Reshaping a minibinder against a DUF6883 protein

The target was a bacterial protein containing a DUF6883 domain. Its site combined strands bearing hydrophobic and polar side chains, a largely charged helical stretch, and neighboring loops. The structures and outcomes described here were all computed, by predicting each complex and assessing its interface, and none was measured.

Target sequence: MRIRPDATISRDKLVKYLLVSRPWDDKSVFLSRAGYTLANPDDLEHAIRELAASVGASEDARNEYGVFWRVEGELVGPLARLAVELIWMRRQINERFPFVALKPRRVPKKPAKPGDSHVA

Starting minibinder, 76 residues long: GKELKLPVPKEVYEILEKRRKEYNGALKFEEENGIYFIILDPNDPGLDAYAILAIVEFLKKHGLYDEAKEVLKILQ

Backbone model:
């Protein structure tokens, strides 16, 4: 399944969580390696949407409130590529599809390139 | 929504406090008059669906079913 283009990404998730130094679950150092900071939150949002559009999502979990979908690949940033998992949840009640989480992904010796995840 | 402030047993409070990292640091902790509270802010972007469900499962494992139902309401 592909994540819908109209799936929501909270602005607060970008500018108050992912791109901000936190004592717990800090992603800002990881994201800064690719050039993502509070100065360019739209670049991060665009990269998340581009990755979600380019690869299929797999079901991660399911409960009575919805389904979690996982997209694995690379964010292509201004300075570097980052291996990530993107998590979205399709809610049952209102069929909203919010972005939930960005996780660093453990990579083998050679990370996958964006175009290389496509199986032909 | 409004902050959710839940009284929990001291043992549960202490375990969750030691495991803050497992819940994205999304839990706050207060003691008032010998009562131990966990606090969840529905507007905290660190309190995502994964964190919410992990907290719910932990509470259910410790027999705190009413508290787990209150936390689940944040997803709704």
């Amino acid at each position: 399944m592909r994540i819908r283009p109209d799936a929501t990404i909270s602005r607060d998730k970008l500018v108050k969580y992912l791109l901000v130094s936190r004592p717990w679950d800090d992603k800002s150092v990881f994201l800064s390696r690719a050039g993502y900071t509070l100065a360019n939150p739209d670049d991060l949002e665009h990269a998340i949407r581009e990755l979600a559009a380019s690869v299929g999502a797999s079901e991660d979990a399911r409960n009575e409130y919805g389904v979690f979908w996982r997209v694995e690949g690379e964010l292509v940033g201004p300075l570097a590529r980052l291996a990530v998992e993107l998590i979205w949840m399709r809610r049952q009640i209102n069929e909203r599809f919010p972005f939930v989480a960005l996780k660093p992904r453990r990579v083998p010796k050679k990370p996958a390139k964006p175009g290389d995840s496509h199986v032909a | 929504g409004k902050e959710l402030k839940l009284p929990v047993p001291k043992e549960v409070y202490e375990i969750l406090e030691k495991r803050r990292k497992e819940y994205n640091g999304a839990l706050k902790f207060e003691e008032e008059n010998g009562i131990y509270f966990i606090i969840l802010d529905p507007n905290d972007p660190g309190l995502d669906a994964y964190a919410i469900l992990a907290i719910v499962e932990f509470l259910k494992k410790h027999g705190l079913y009413d508290e787990a139902k209150e936390v689940l309401k944040i997803l709704q």

Each round made two substitutions in the template, meaning the best binder so far, and compared the variant with it.

Round 1 tried N24H+Q76Y in the binder's loops. The starting design could not be placed reliably on the target, so neither Asn24 nor Gln76 had known partners. Predicted binding was essentially unchanged. The variant's placement was also uncertain, and the starting design remained the template.

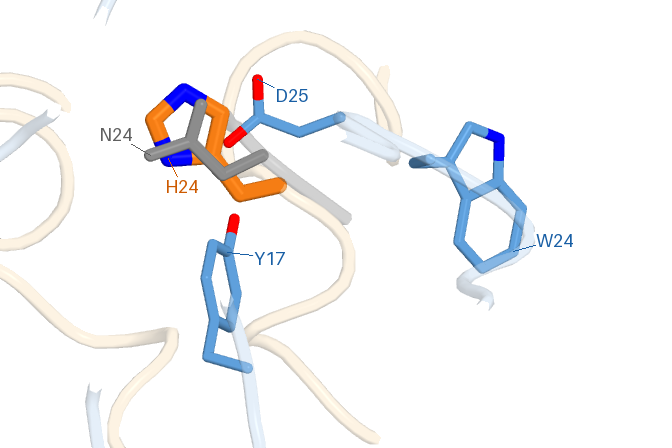
N24H with target Tyr17, Trp24 and Asp25, showing the old side chain in gray, the new one in orange and target residues in blue. Here and below, any dashes link polar atoms that lie close in one sampled model; the description keeps to bonds found in a majority of the models.

Round 2, G46F+Y50L, changed the binder's loop residue Gly46 and Tyr50 in its second helix, both without assignable contacts. The variant was predicted to bind worse and was dropped. Lost loop flexibility or a lost aromatic ring might have mattered, but there was no dependable complex to check.

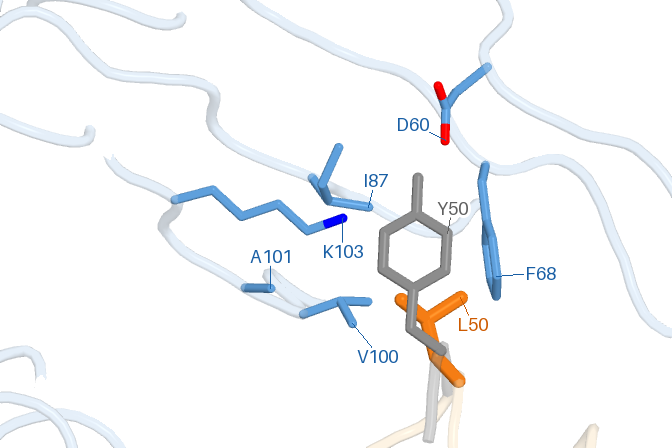
Y50L with target Asp60, Phe68, Ile87 and Lys103.

In round 3, L53Y+L75I replaced leucines in the binder's second and third helices, whose partners were unknown. The predicted effect was roughly neutral. Adding a ring at one position and moving a branch at the other left the placement unresolved, and neither was kept.

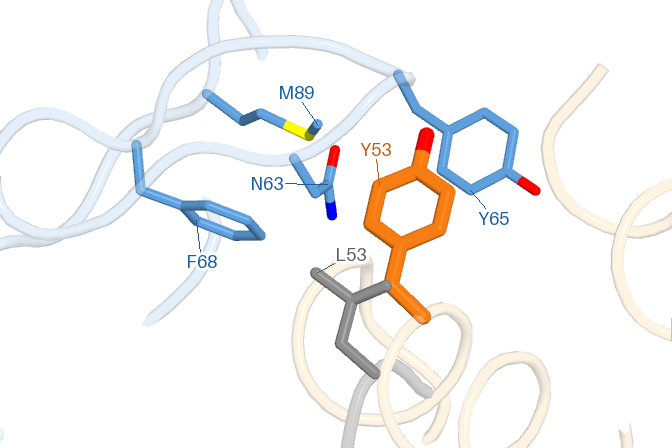
L53Y with target Asn63, Tyr65, Phe68 and Met89.

Round 4 made R20L+G46Y, removing a charge from the first helix and enlarging the loop glycine of the still unplaced binder. Predicted binding was reduced, so the template stood. No contacts were available to explain this, though both variants with a ring at binder position 46 had now fared poorly.

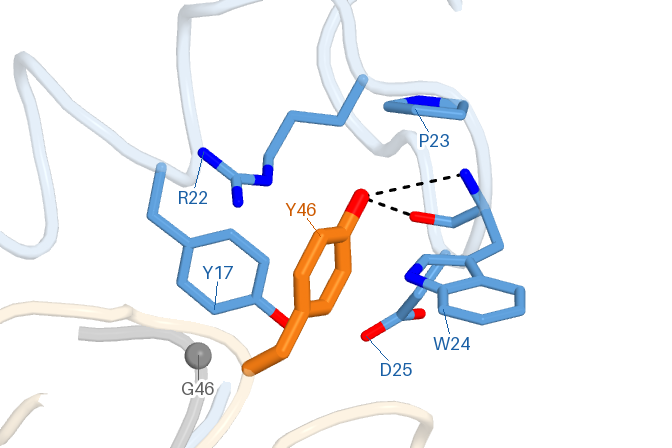
G46Y with target Tyr17, Arg22, Trp24 and Asp25.

Round 5 combined P45V+Y50R, replacing a binder loop proline and the helical tyrosine, again with no established contacts. The result was a predicted loss, and the pair was discarded. Valine frees the backbone and arginine trades a ring for a charge, but without a credible binding arrangement the cause stayed open.

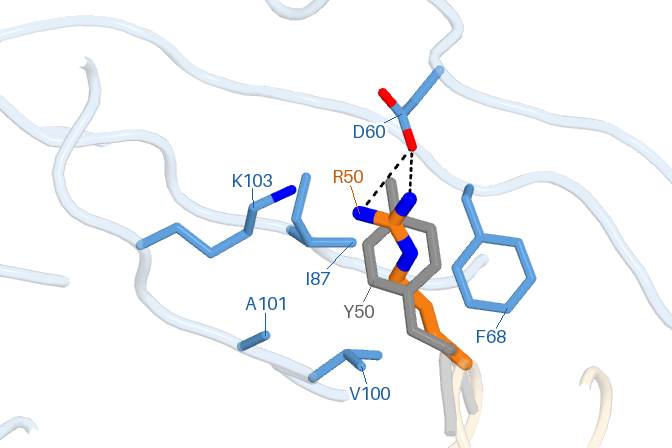
Y50R with target Asp60, Phe68, Ile87 and Lys103.

Round 6, D48I+L75I, put isoleucine in place of the binder's loop residue Asp48 and helical Leu75, whose partners were undetermined. This design was predicted to bind more weakly and was set aside. It too lacked a reliable placement. Since L75I had appeared in a neutral pair, losing the aspartate was the likelier cause.

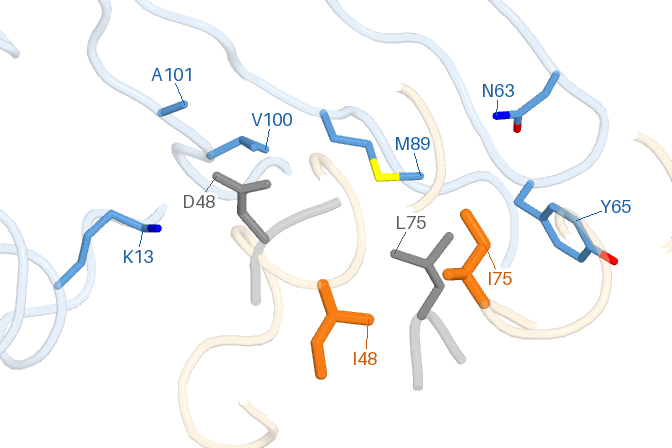
D48I and L75I with target Lys13, Tyr65, Met89 and Val100.

Round 7 tested N24D+Y50R, adding opposite charges to the same unplaced template. The predicted effect was negative, and nothing carried forward. The complex remained uncertain, but a second setback involving Y50R suggested that arginine was a poor substitute for this tyrosine.

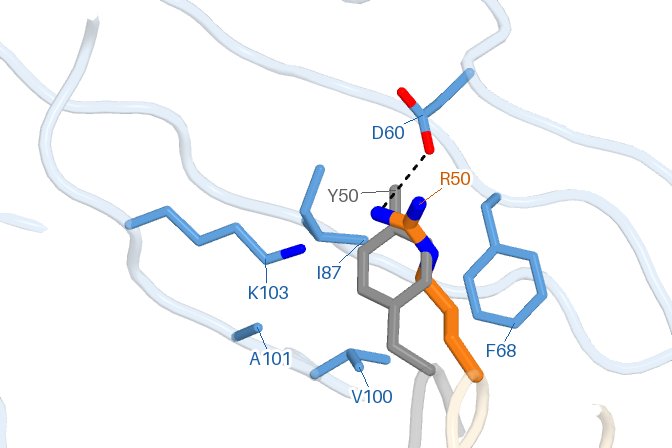
Y50R alongside target Phe68, Ile87, Val100 and Ala101.

Round 8, K21W+Y50W, introduced tryptophan at binder Lys21 in the first helix and at Tyr50, neither with a defined partner. Predicted binding stayed about level, and the template was retained. No clear placement emerged, although the result hinted that position 50 tolerated another aromatic ring better than leucine or arginine.

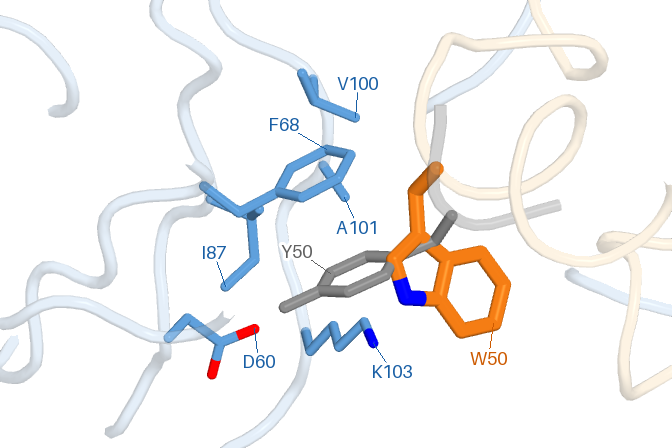
Y50W with target Asp60, Phe68, Ile87 and Lys103.

Round 9 made L53N+Q76A, turning the binder's helical Leu53 polar and shortening its terminal Gln76, both without known contacts. The variant was predicted to bind far better and became the template. It now had a well-defined position on the target. Binder Asn53 hydrogen-bonded to target Asn63 and rested against target Phe68, while binder Ala76 lay against target Tyr65. An amide can pair with another amide as leucine cannot, and a small methyl group can fit beside a ring. Either or both could have settled the complex.

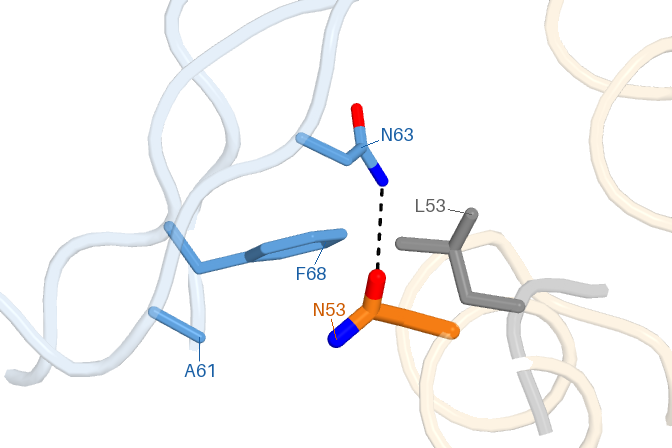
L53N with target Ala61, Asn63 and Phe68.

Round 10 tried Y50D+L75F. Binder Tyr50 had hydrogen-bonded to target Asp60 and nestled against target Phe68, Ile87 and Lys103. Binder Leu75 had touched target Tyr65 and made a backbone hydrogen bond with target Arg91. Predicted binding was greatly reduced, and the variant was rejected.

The binder shifted, leaving its Asp50 only grazing target Lys103. Its Phe75 kept the backbone bond but now met target Phe68, Met89, Pro98 and Val100. Binder Asp41 and Pro42 gained hydrogen bonds to target Tyr17 and Lys13, respectively, while binder Asp48 lost target Lys13 and Val100, and binder Asn53 left target Phe68. A short acid probably could not cover the surface that tyrosine had, though the bulkier Phe75 may also have driven the shift.

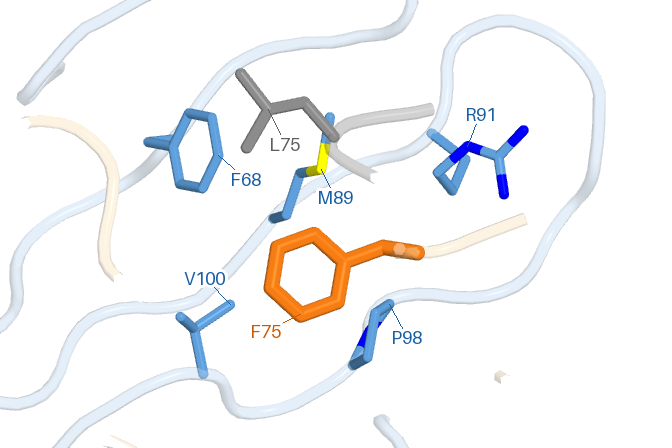
L75F with target Phe68, Met89, Arg91, Pro98 and Val100, with the earlier binder superimposed on the variant.

Round 11 was N24Y+D48Y. Binder Asn24 had rested on target Asp25, and binder Asp48 had formed a salt bridge with target Lys13 while touching target Val100. A large predicted loss followed, leaving the template in place. The variant could no longer be positioned reliably. Removing the charge pair was a plausible cause, as was crowding by either new ring.

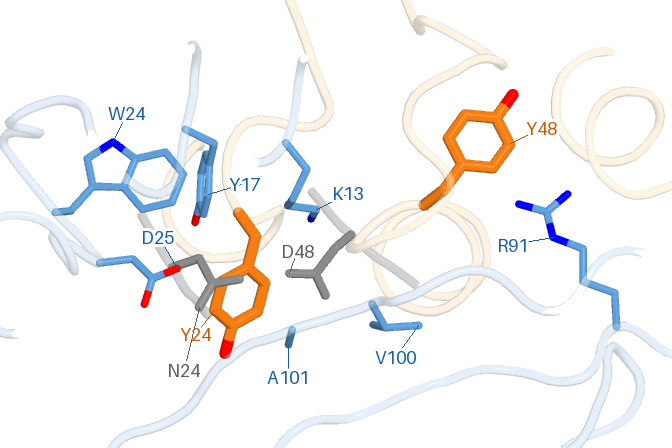
N24Y and D48Y with target Lys13, Trp24, Asp25 and Val100.

Round 12 introduced K21I+N24V, where binder Lys21 had brushed target Trp24 and binder Asn24 had contacted target Asp25. Predicted binding was about the same. Binder Ile21 skimmed target Asp25, binder Val24 lay against target Trp24 and Asp25, and binder Pro45 picked up target Lys16 and a backbone hydrogen bond with target Lys13. These extra contacts brought no evident benefit, and the pair was not adopted.

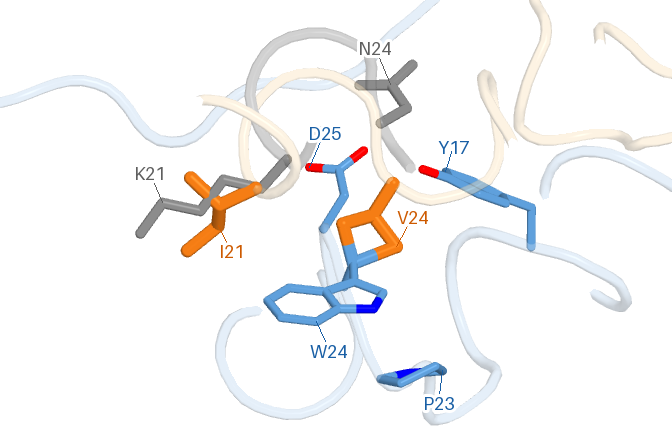
K21I and N24V with target Tyr17, Pro23, Trp24 and Asp25.

In round 13, P45I+L75Y replaced binder Pro45, which had sat against target Tyr17, and binder Leu75, beside target Tyr65 and Arg91. The design was predicted to bind worse and was dropped. Binder Ile45 additionally reached target Asp12, while binder Tyr75 touched target Tyr65, Met89 and Arg91, hydrogen-bonding to the arginine. However, binder Tyr50 lost target Lys103 and binder Leu72 lost target Asn63. Accommodating the larger side chains may have disturbed existing packing.

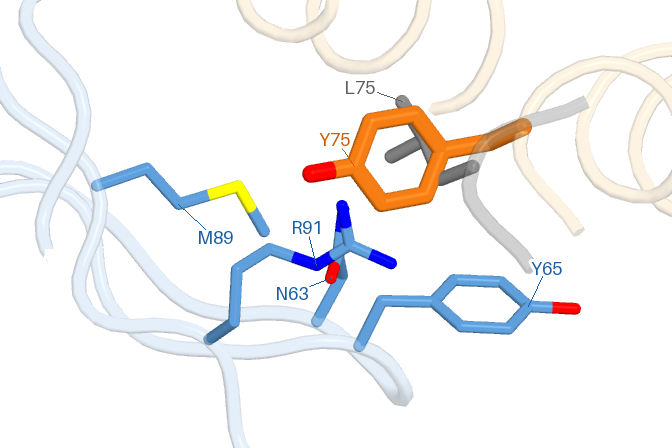
L75Y with target Asn63, Tyr65, Met89 and Arg91.

Round 14 paired K21A+A49I. Binder Lys21 had made only glancing contact with target Trp24, whereas Ala49 in the binder's second helix had fitted against target Phe68 and Val100. The variant was predicted to bind much more weakly and was discarded. Its placement became uncertain, possibly because branched isoleucine needed more room than this hydrophobic spot offered, although K21A could have contributed.

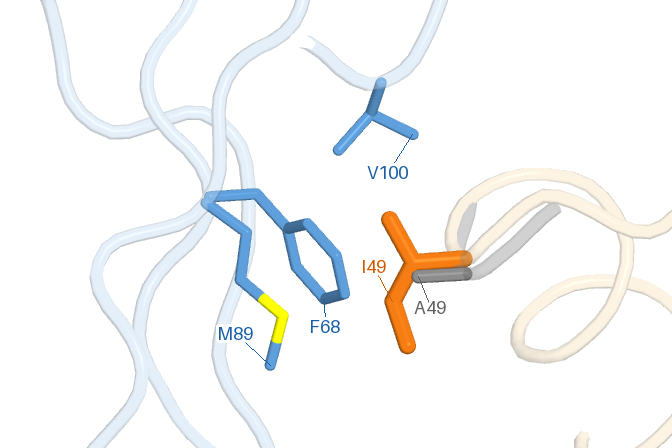
A49I with target Phe68, Met89 and Val100.

Round 15 made D44N+L72A. The binder's loop residue Asp44 had formed a salt bridge with target Arg22, and Leu72 in its third helix had lain across target Asn63, Glu64 and Tyr65. The predicted effect was strongly negative, so the template stayed. No dependable complex remained. Neutralizing the acid and trimming the leucine probably weakened separate parts of the interface, but their shares could not be distinguished.

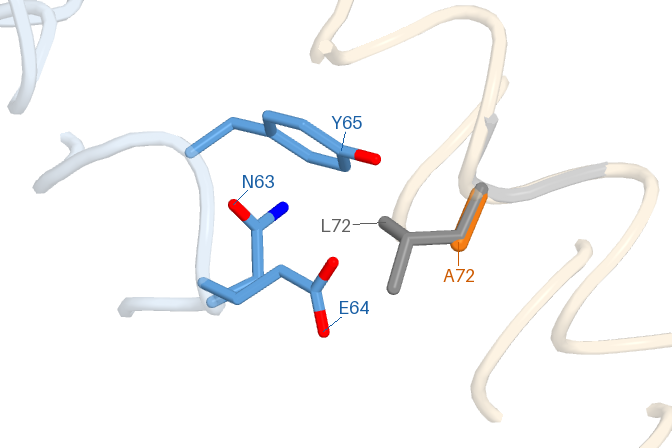
L72A with target Asn63, Glu64 and Tyr65, with the variant superimposed on the template.

Round 16 tested Y23F+G46A. Tyr23 in the binder's first helix had no persistent target contact, and its Gly46 had only skimmed target Tyr17 and Arg22. Predicted binding was improved, and both substitutions entered the template. Binder Phe23 still had no steady partner, but binder Ala46 now pressed against target Tyr17. The added methyl may have filled a small gap or steadied the loop, though an indirect effect of Y23F remained possible.

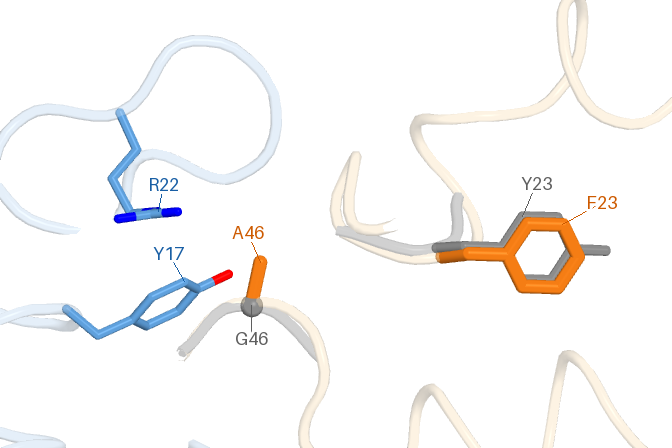
Y23F and G46A with target Tyr17 and Arg22.

Round 17, Y50K+A76Q, replaced the binder tyrosine that had spanned target Asp60, Phe68, Ile87 and Lys103, and restored glutamine where alanine had met target Tyr65. Predicted binding fell sharply, and neither change was kept. The binder lost its defined placement. Lysine could in principle pair with target Asp60, but probably could not replace the ring's broad packing. Reversing part of round 9 may also have cost something.

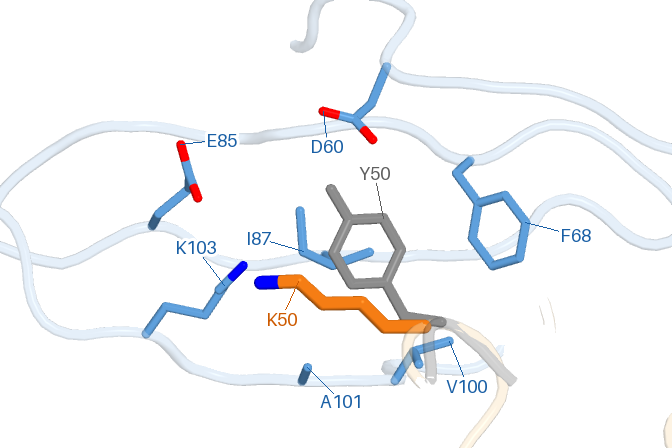
Y50K with target Asp60, Phe68, Glu85, Ile87 and Lys103, with the variant superimposed on the template.

Round 18 tried P45Y+V56S. Binder Pro45 had contacted target Tyr17, while Val56 in the binder's second helix had no lasting target partner. This variant was predicted to bind more tightly and became the template. Binder Tyr45 lay against target Asp12, Lys16 and Tyr17 and hydrogen-bonded to the aspartate. A ring tipped with a hydroxyl plausibly suited this partly charged patch better than the valine or isoleucine tried earlier. Binder Ser56 made no consistent target contact, but its contribution was not tested separately.

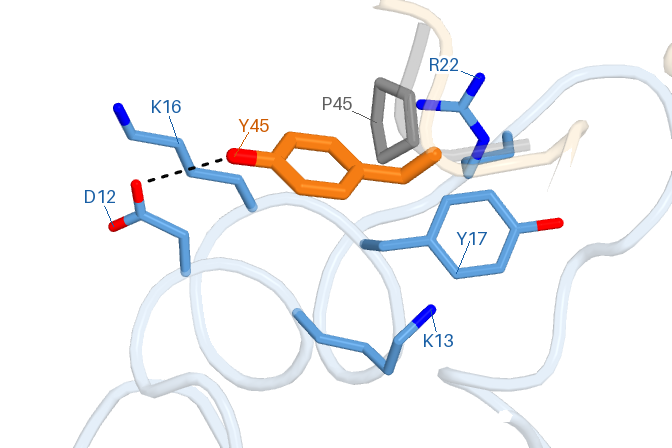
P45Y with target Asp12, Lys13, Lys16, Tyr17 and Arg22.

Round 19 combined N24H+A76Y, at binder positions that had touched target Asp25 and Tyr65, respectively. The outcome was a predicted loss, and the template was retained. Both new rings kept those partners, while binder Lys21 lost the packing it had by then acquired against target Trp24. The added bulk may have displaced that part of the interface.

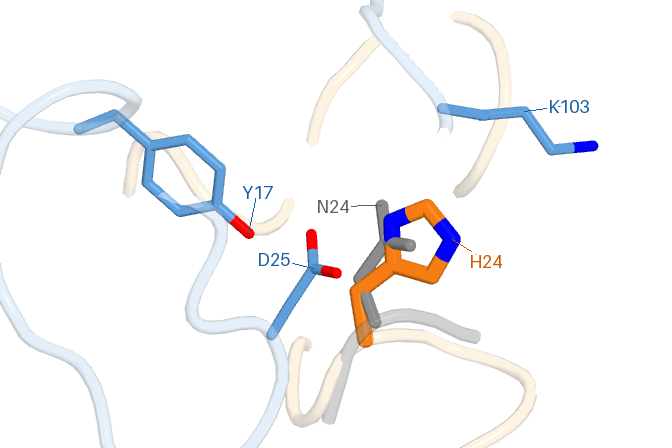
N24H with target Tyr17, Asp25 and Lys103.

The best design overall came from round 18. It carried Y23F+P45Y+G46A+L53N+V56S+Q76A, had a confidently modelled interface, and was predicted to bind far better than the start.

Final sequence: GKELKLPVPKEVYEILEKRRKEFNGALKFEEENGIYFIILDPNDYALDAYAINAISEFLKKHGLYDEAKEVLKILA

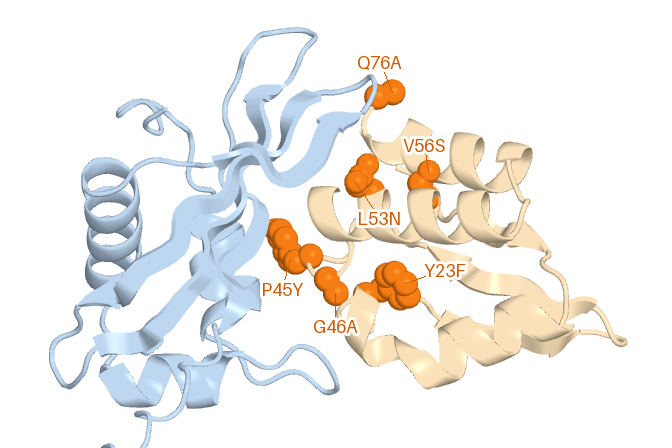
The whole final complex, with the target in pale blue, the binder in pale orange and side chains that differ from the start as orange spheres.

Because substitutions came in pairs, preferences at single positions remained inferences. Over the target's strands, the predictions favored close packing combined with hydrogen bonds: a small binder Ala49 against target Phe68 and Val100, an aromatic binder Tyr50 covering target Phe68 and Ile87 while bonding to target Asp60, and a polar binder Asn53 paired with target Asn63. Around target Tyr65, they favored leucines at binder positions 72 and 75 and a small alanine at 76.

In the binder's loop, the predictions favored acidic Asp44 facing target Arg22, Tyr45 reaching target Asp12, and compact Ala46 against target Tyr17. Binder Asp48 also seemed worth keeping, although in the final complex it touched target Val100 without its earlier salt bridge. Binder Arg20, Lys21 and Asn24 covered target Trp24 and Asp25, where more hydrophobic side chains brought no predicted gain.

The changes to avoid, according to these predictions, were a charged or aliphatic residue at binder position 50, removal of the acids at 44 and 48, shortening of Leu72, and bulky additions at 46, 49, 75 or 76.